# Fitting a helical minibinder to a Spo0A homolog

A protein surface that mixes oily side chains with charged and polar ones poses a double problem: a partner must shield the former from water without stranding the latter. Such a surface, spanning helices, loops and a short stretch of strand, was the site here. It belonged to a stage 0 sporulation protein A homolog from Bacillota, possibly a single domain of it.

Target: MKKILIVEDNIDIHNLIKEILENKKYKVIDSYSGTEAFMVLEKEKIDLILLDLMLPGLNGEEIIKKVKEIPIIVISAKLTPESKVNALLSGANDYITKPFNPQELLARIEVQLRIYQNTIQTSNRDIKYKDLLLKEDEHVIYLKEEKIYLTKTEYAILKQLLLNPNKIVTKSRLLELISNDTLDGDENSLKVHISNIRKKMRKISQEEYIESVWGIGFKIY

Starting binder: DMDKLLDKYQNERMEMSEKIAEEMEKSGGDPDTQKKLYILFKKFRKRFLKKLKSFYKKLKKEKKQ

Backbone model:
């Protein structure tokens, strides 16, 4: 469920937008000022910001300039051509003029979420594929909720496979990962690492997860 | 006029964003492909921002006359 932050001090407009979004099953986080918006952004994971530039106190453009990884759609009654260009140049992803068409608002939100959602999901966070869960912050991979006790090199290899599910990762790509700190980063050591990973995974599950693609590389399937 | 041309650029950006999102869905969640498409999206956005800078300068000129 995607979280959308509404930054709008006009209660009637705020509640109208909130109703539109909740009917489409978005989770809404409310903010009525720029100061409150920054506090929310420090404590909540927000997927998209709807921002009115005409906020009391803190200038809405300050939010646009400081927030780099979250898409921002500006909604404002004061959208002259200069204001539209200025918002986009400051970093806003889109704009909508009040009064707005609800279907237009939703369409613009969906486009931004589709682009940024995939980017956020592939960041250095958890990766889930079938029974495998990679927890990046713990530097651990679980199989069927049991920890696989991997060496640093084995973790790097299995992570690379999990980043590319059901696709061949070439031997040369994997060799780059293991040659960083050792003199034995050759094809034979890669095969040993893969064999050890398979052995450790088989202690937990009888299923096969890693396919050897002869002459090319390895694939998680 | 300036509003019509700005709306045209915004519509083109929306169309490109939709095409990129479709290609991301077709990739089946491949992180490398999604990174490449996101870089492509940023390149198109940068190009539109250059065009918007040009419009901004024209708008300032027009208002001073």

All structures were computed, and outcomes reflect predicted interface quality rather than measured affinity. The 65-residue starting binder, which had no reliably modelled position on the target, served as the current lead at the outset. Every edit refers to the binder.

## Round 1: F41P/K53Y

The verdict on F41P/K53Y was reduced predicted binding. Neither version docked convincingly, so contacts offered no explanation. Proline may have disrupted the second helix, but its effect was not separated from that of K53Y.

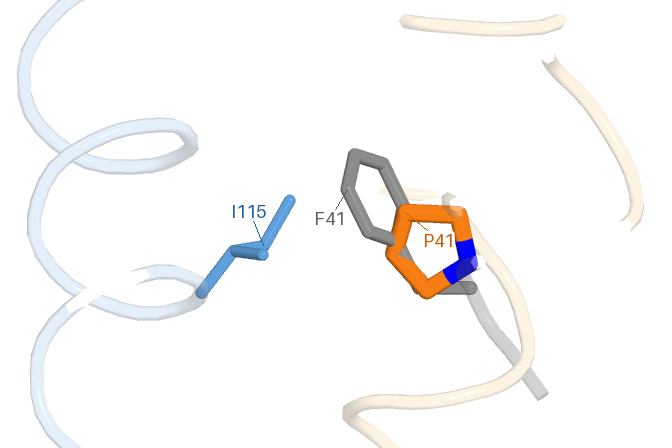
F41P near target I115, with the old binder overlaid on the new pose; in close-ups, old side chains are gray, new ones orange and target residues blue. Dashes in these pictures mark polar contacts in a single prediction; the text counts only contacts that most of the models share.

## Round 2: K63E

The K63E variant was expected to bind about as tightly as the current lead. Reversing a charge near the end of the second helix left the placement unresolved, and the edit was dropped.

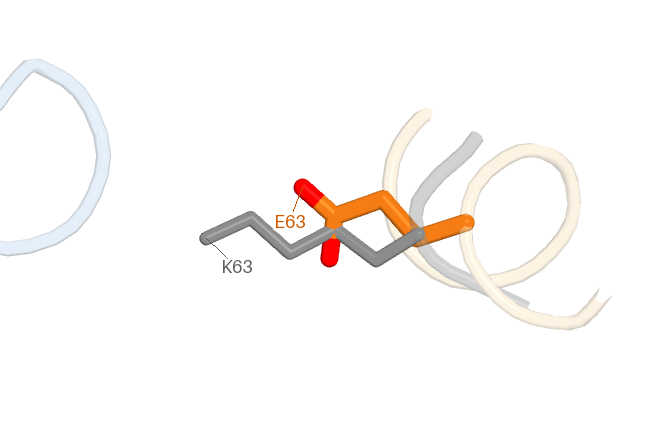
K63E, with the old binder overlaid on the new pose and no target residue close enough to draw.

## Round 3: E25D/L49R/L59I/K63R

E25D/L49R/L59I/K63R gave parity in predicted affinity and was set aside. Three edits were conservative, while L49R put a charge in place of a hydrophobic group on the second helix. No dependable pose emerged.

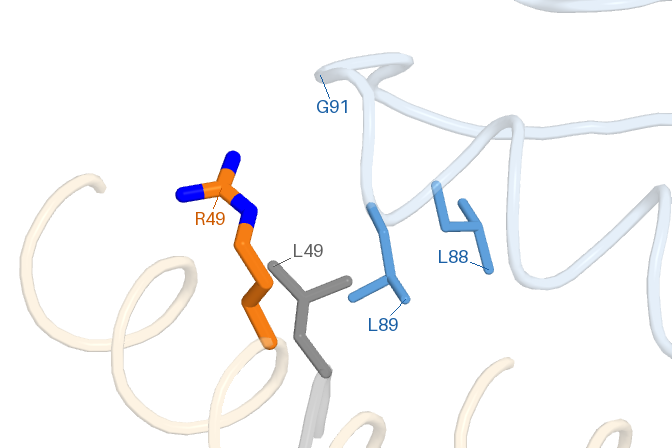
L49R with target L88, L89 and G91.

## Round 4: R13G/S17Y/M24Y/Q34L

The binder with R13G/S17Y/M24Y/Q34L was a comparable predicted hit to the current lead, which stayed. Adding aromatic rings to the first helix, alongside the other edits, still produced no credible docking.

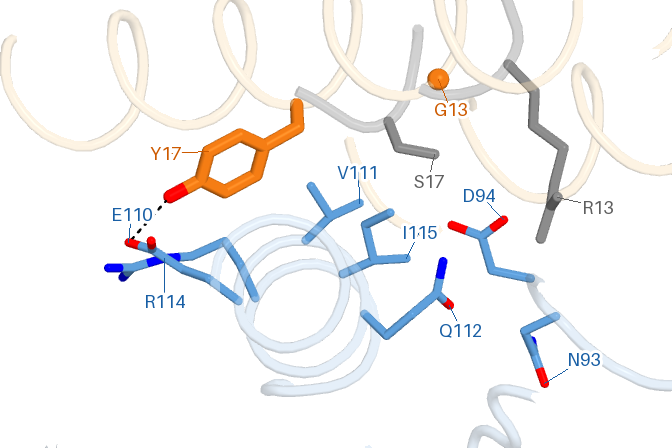
S17Y and R13G with target residues including N93, D94, V111 and I115.

## Round 5: D7I

For D7I, the verdict was essentially unchanged predicted binding. Exchanging an acid for a branched hydrocarbon on the first helix did not settle the pose, and D7 remained.

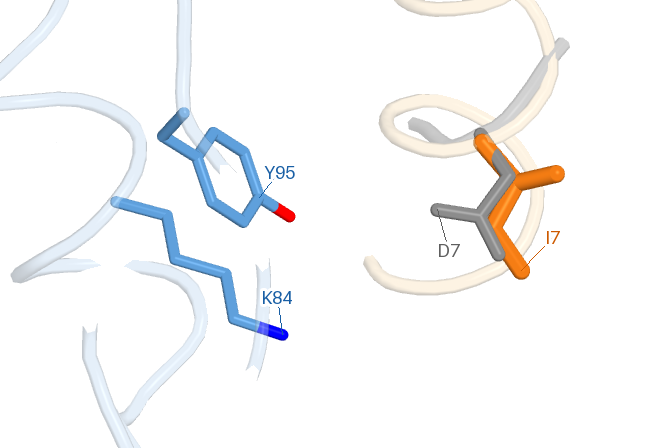
D7I with target K84 and Y95.

## Round 6: E18H/D30L/Y38L/L52V

The E18H/D30L/Y38L/L52V variant was expected to bind less tightly than the current lead. Its edits spanned both helices and the connecting loop, and with the placement still uncertain, the decline could not be traced to contacts.

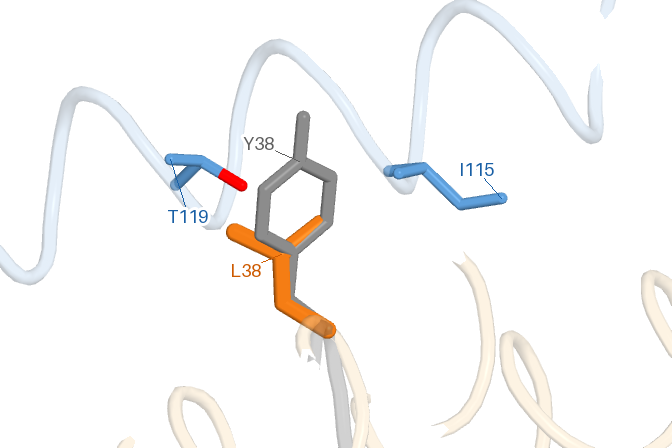
Y38L with target I115 and T119, the old binder overlaid on the new pose.

## Round 7: F41Y

F41Y brought a gain in predicted affinity and became the current lead. A well-defined complex now appeared. On the second helix, the Y41 ring lay against target I115 and Y116, and the side chain hydrogen-bonded to target N93 and Q112. Since only a hydroxyl had been added, its directional bonds probably fixed an orientation that phenylalanine could not.

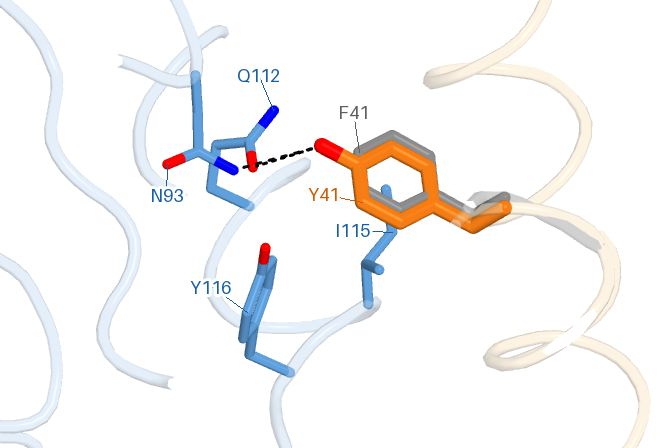
F41Y with target N93, Q112, I115 and Y116, the old binder overlaid on the new pose.

## Round 8: L52F/L59Y

The binder with L52F/L59Y was a far stronger predicted hit and took over as the current lead. F52 met target V85, L88 and L89, as leucine had, perhaps covering this hydrophobic patch more fully. Position 59 made no lasting target contact before or after.

The first helix changed too. Binder D3 and D7 gained salt bridges to target K84. Binder R13 shifted its backbone hydrogen bond from target N93 to A92, giving up a salt bridge to target D94 but escaping the like charge of target R108. Neither edit could be credited alone.

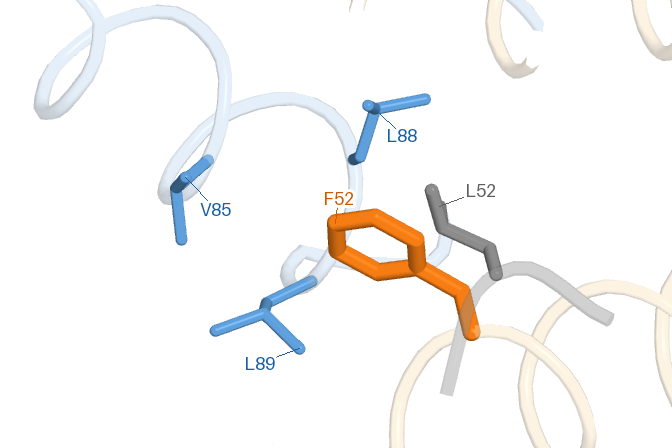
L52F with target V85, L88 and L89.

## Round 9: F52L/Y56F

The verdict on F52L/Y56F was sharply reduced predicted binding. L52 kept the same partners, while position 56 went from target V85 and L89 to E82 and V85. Binder R13 returned to the backbone of target N93. This fitted a preference for the larger residue at 52, although the missing hydroxyl at 56 could also have mattered.

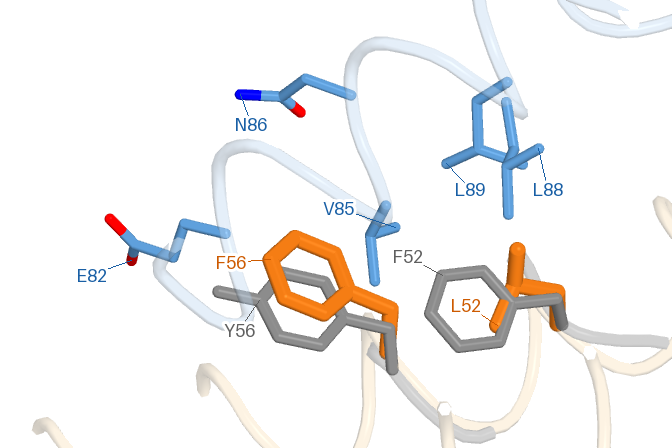
F52L and Y56F with target residues including E82, V85, L88 and L89, the old binder overlaid on the new pose.

## Round 10: Q34E/Y41R

The Q34E/Y41R variant was expected to bind much less tightly than the current lead. Binder Q34 had hydrogen-bonded to target Q117, and Y41 had combined packing with polar bonds; now no reliable pose remained. Arginine was plausibly a poor substitute for a rigid ring, but Q34E was not tested separately.

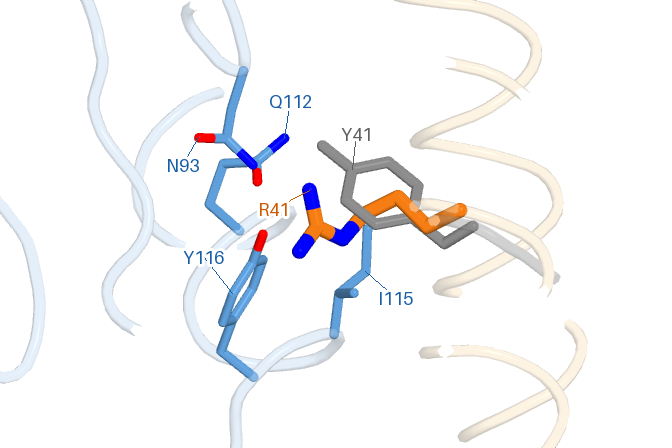
Y41R with target N93, Q112, I115 and Y116, the variant overlaid on the earlier pose.

## Round 11: K4A/S17G/A21V/Y38F

K4A/S17G/A21V/Y38F caused a large loss in predicted affinity. F38 lacked tyrosine's hydrogen bond to target E69 and leaned on target I115 and Y116 instead of Y116 and T119. Binder Y41 also lost its bond to target N93. V21 kept alanine's partners, target V111, R114 and I115, while position 17 stayed marginal and position 4 unengaged. Glycine may have loosened the first helix, but no single cause was isolated.

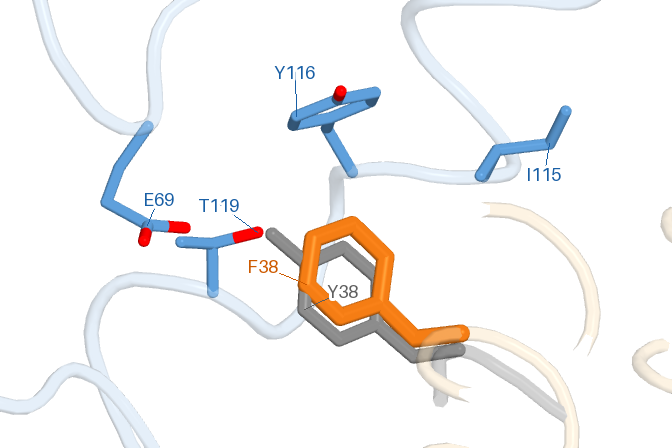
Y38F with target E69, I115, Y116 and T119, the old binder overlaid on the new pose.

## Round 12: Y41F

The binder with Y41F was a far weaker predicted hit than the current lead. The ring still rested on target I115 and Y116, but the hydrogen bonds to target N93 and Q112 vanished. The binder shifted, and its salt bridges to target K84 broke. This reversal supported the view that the hydroxyl held the wider interface in register.

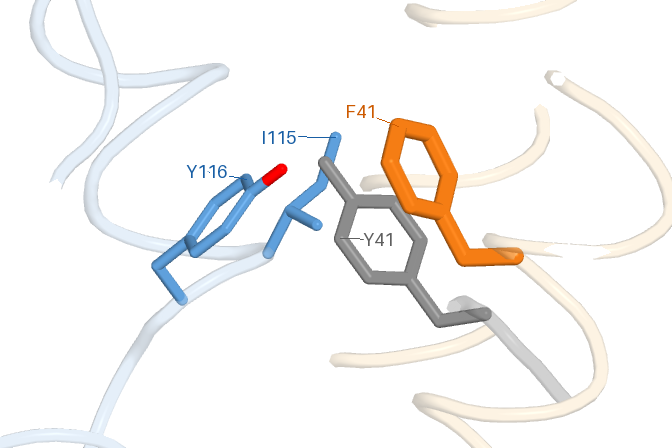
Y41F with target I115 and Y116, the old binder overlaid on the new pose.

## Round 13: R45G

For R45G, the verdict was greatly reduced predicted binding. From the second helix, R45 had hydrogen-bonded to target Y116 and the G91 backbone while lying against N93. Glycine maintained none of this, and the pose moved. The loss probably reflected the missing polar anchor, perhaps compounded by a more flexible helix.

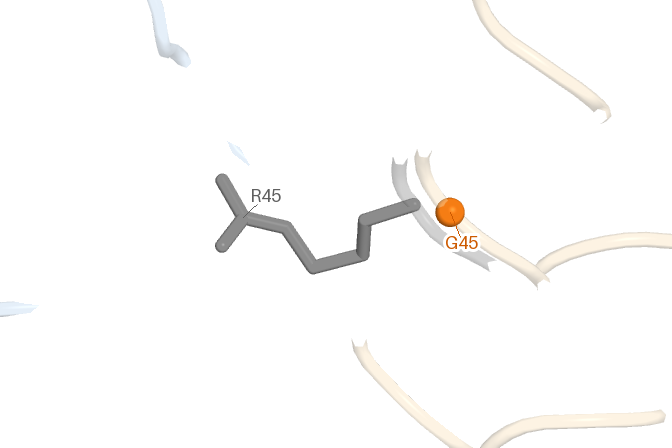
R45G, with the old binder overlaid on the new pose and no target residue close enough to draw.

## Round 14: D3W

The D3W variant was expected to bind about as tightly as the current lead and was not kept. Near the start of the first helix, tryptophan traded a salt bridge to target K84 for packing against target T80, P81 and K84. Either that bridge was dispensable or the packing compensated.

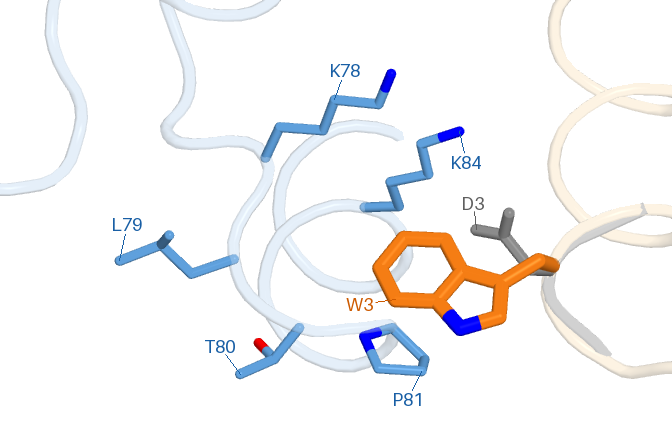
D3W with target residues including T80, P81 and K84, the old binder overlaid on the new pose.

## Round 15: M2L/D7E/Y38F/Y41L

M2L/D7E/Y38F/Y41L produced a steep loss in predicted affinity, and the model could no longer place the binder securely. M2 had only grazed target V85, and D7E preserved the charge that had faced target K84. The other edits removed the hydroxyls at 38 and 41. Given round 12, losing Y41 was a likely contributor.

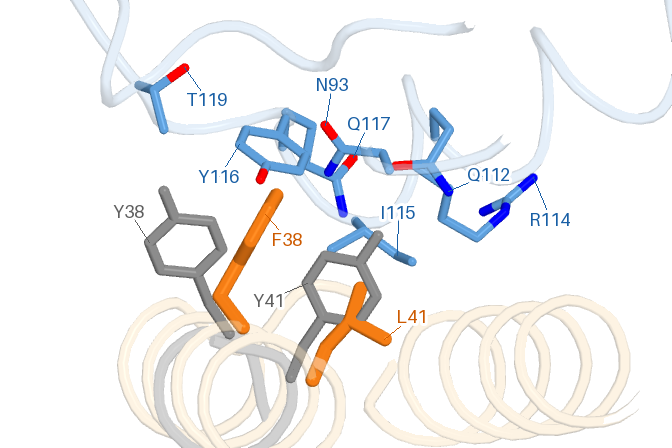
Y38F and Y41L with target residues including N93, Q112, I115 and Y116, the variant overlaid on the earlier pose.

## Round 16: L6Y/Q10V/I20L/L49W

The binder with L6Y/Q10V/I20L/L49W was a much weaker predicted hit and had no trustworthy pose. L6 had nestled among target P81, K84, V85 and L88, I20 against I115, and L49 against L89 and G91. Binder Q10 had hydrogen-bonded to target D94 and the Y95 backbone, which valine's side chain cannot do. Lost bonds, crowding by larger rings, or both may have been responsible.

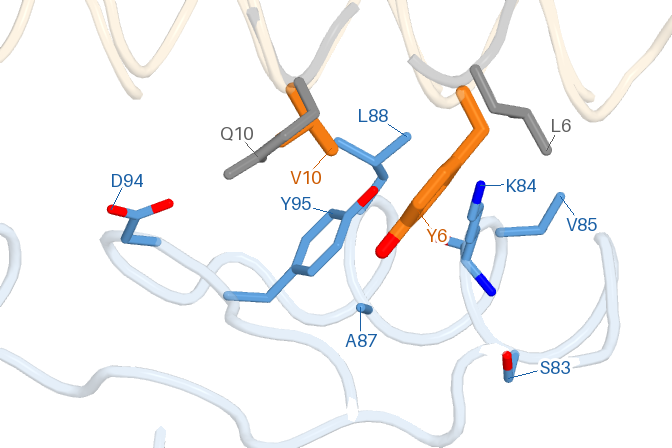
L6Y and Q10V with target residues including K84, L88, D94 and Y95, the variant overlaid on the earlier pose.

## Round 17: D3P/E18L/G29N/K42Q

The verdict on D3P/E18L/G29N/K42Q was improved predicted binding, and all four edits were kept. K42 had only brushed target E69 and Y116, whereas the neutral amide of Q42 hydrogen-bonded to Y116. P3 gave up the salt bridge to target K84 and lightly touched P81. Position 18 still just skimmed target V111, and loop position 29 stayed unengaged. The new hydrogen bond was a plausible source of the gain, though not an isolated one.

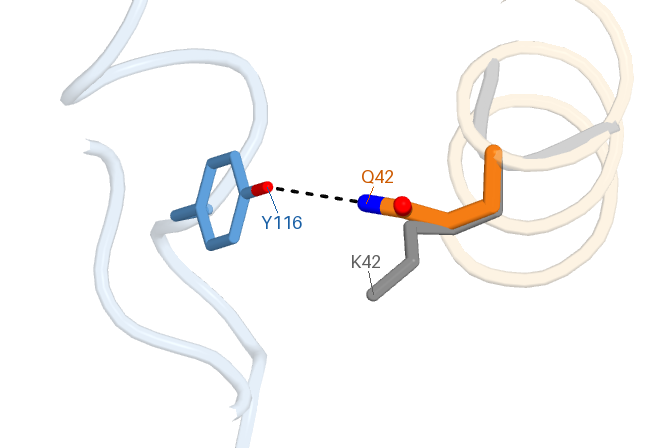
K42Q with target Y116, the old binder overlaid on the new pose.

## The resulting design

The best design carried D3P/E18L/G29N/F41Y/K42Q/L52F/L59Y. Its interface was confidently modelled, and its predicted binding far exceeded that of the starting binder.

Final binder: DMPKLLDKYQNERMEMSLKIAEEMEKSGNDPDTQKKLYILYQKFRKRFLKKFKSFYKKYKKEKKQ

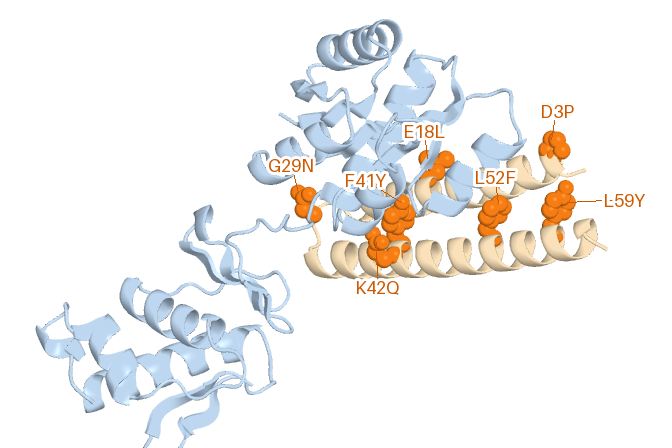
The final complex, with the target pale blue, the binder pale orange and side chains that differ from the start as orange spheres.

## What this target wants from a binder

The predictions favored polar anchors between hydrophobic patches. Single edits gave the clearest evidence: binder position 41 needed tyrosine, with its ring on target I115 and Y116 and its hydroxyl reaching N93 and Q112. At 45, arginine linking target G91 and Y116 was strongly preferred to glycine.

Less direct evidence favored hydrophobic binder residues L6, F48, L49, F52 and Y56 over the patch formed by target V85, L88 and L89, with I20, A21 and M24 around target I115. Binder Q10, R13, Q34 and Q42 supplied hydrogen bonds, D7 paired with target K84, and Y38 packed near target Y116. Position 3 tolerated very different side chains.

The predictions argued most firmly against removing the hydroxyl at 41 or the side chain at 45. Combinations that removed the hydroxyl at 38, shrank 52, or enlarged 6 and 49 while removing the amide at 10 also fared poorly, though the individual costs remained unresolved.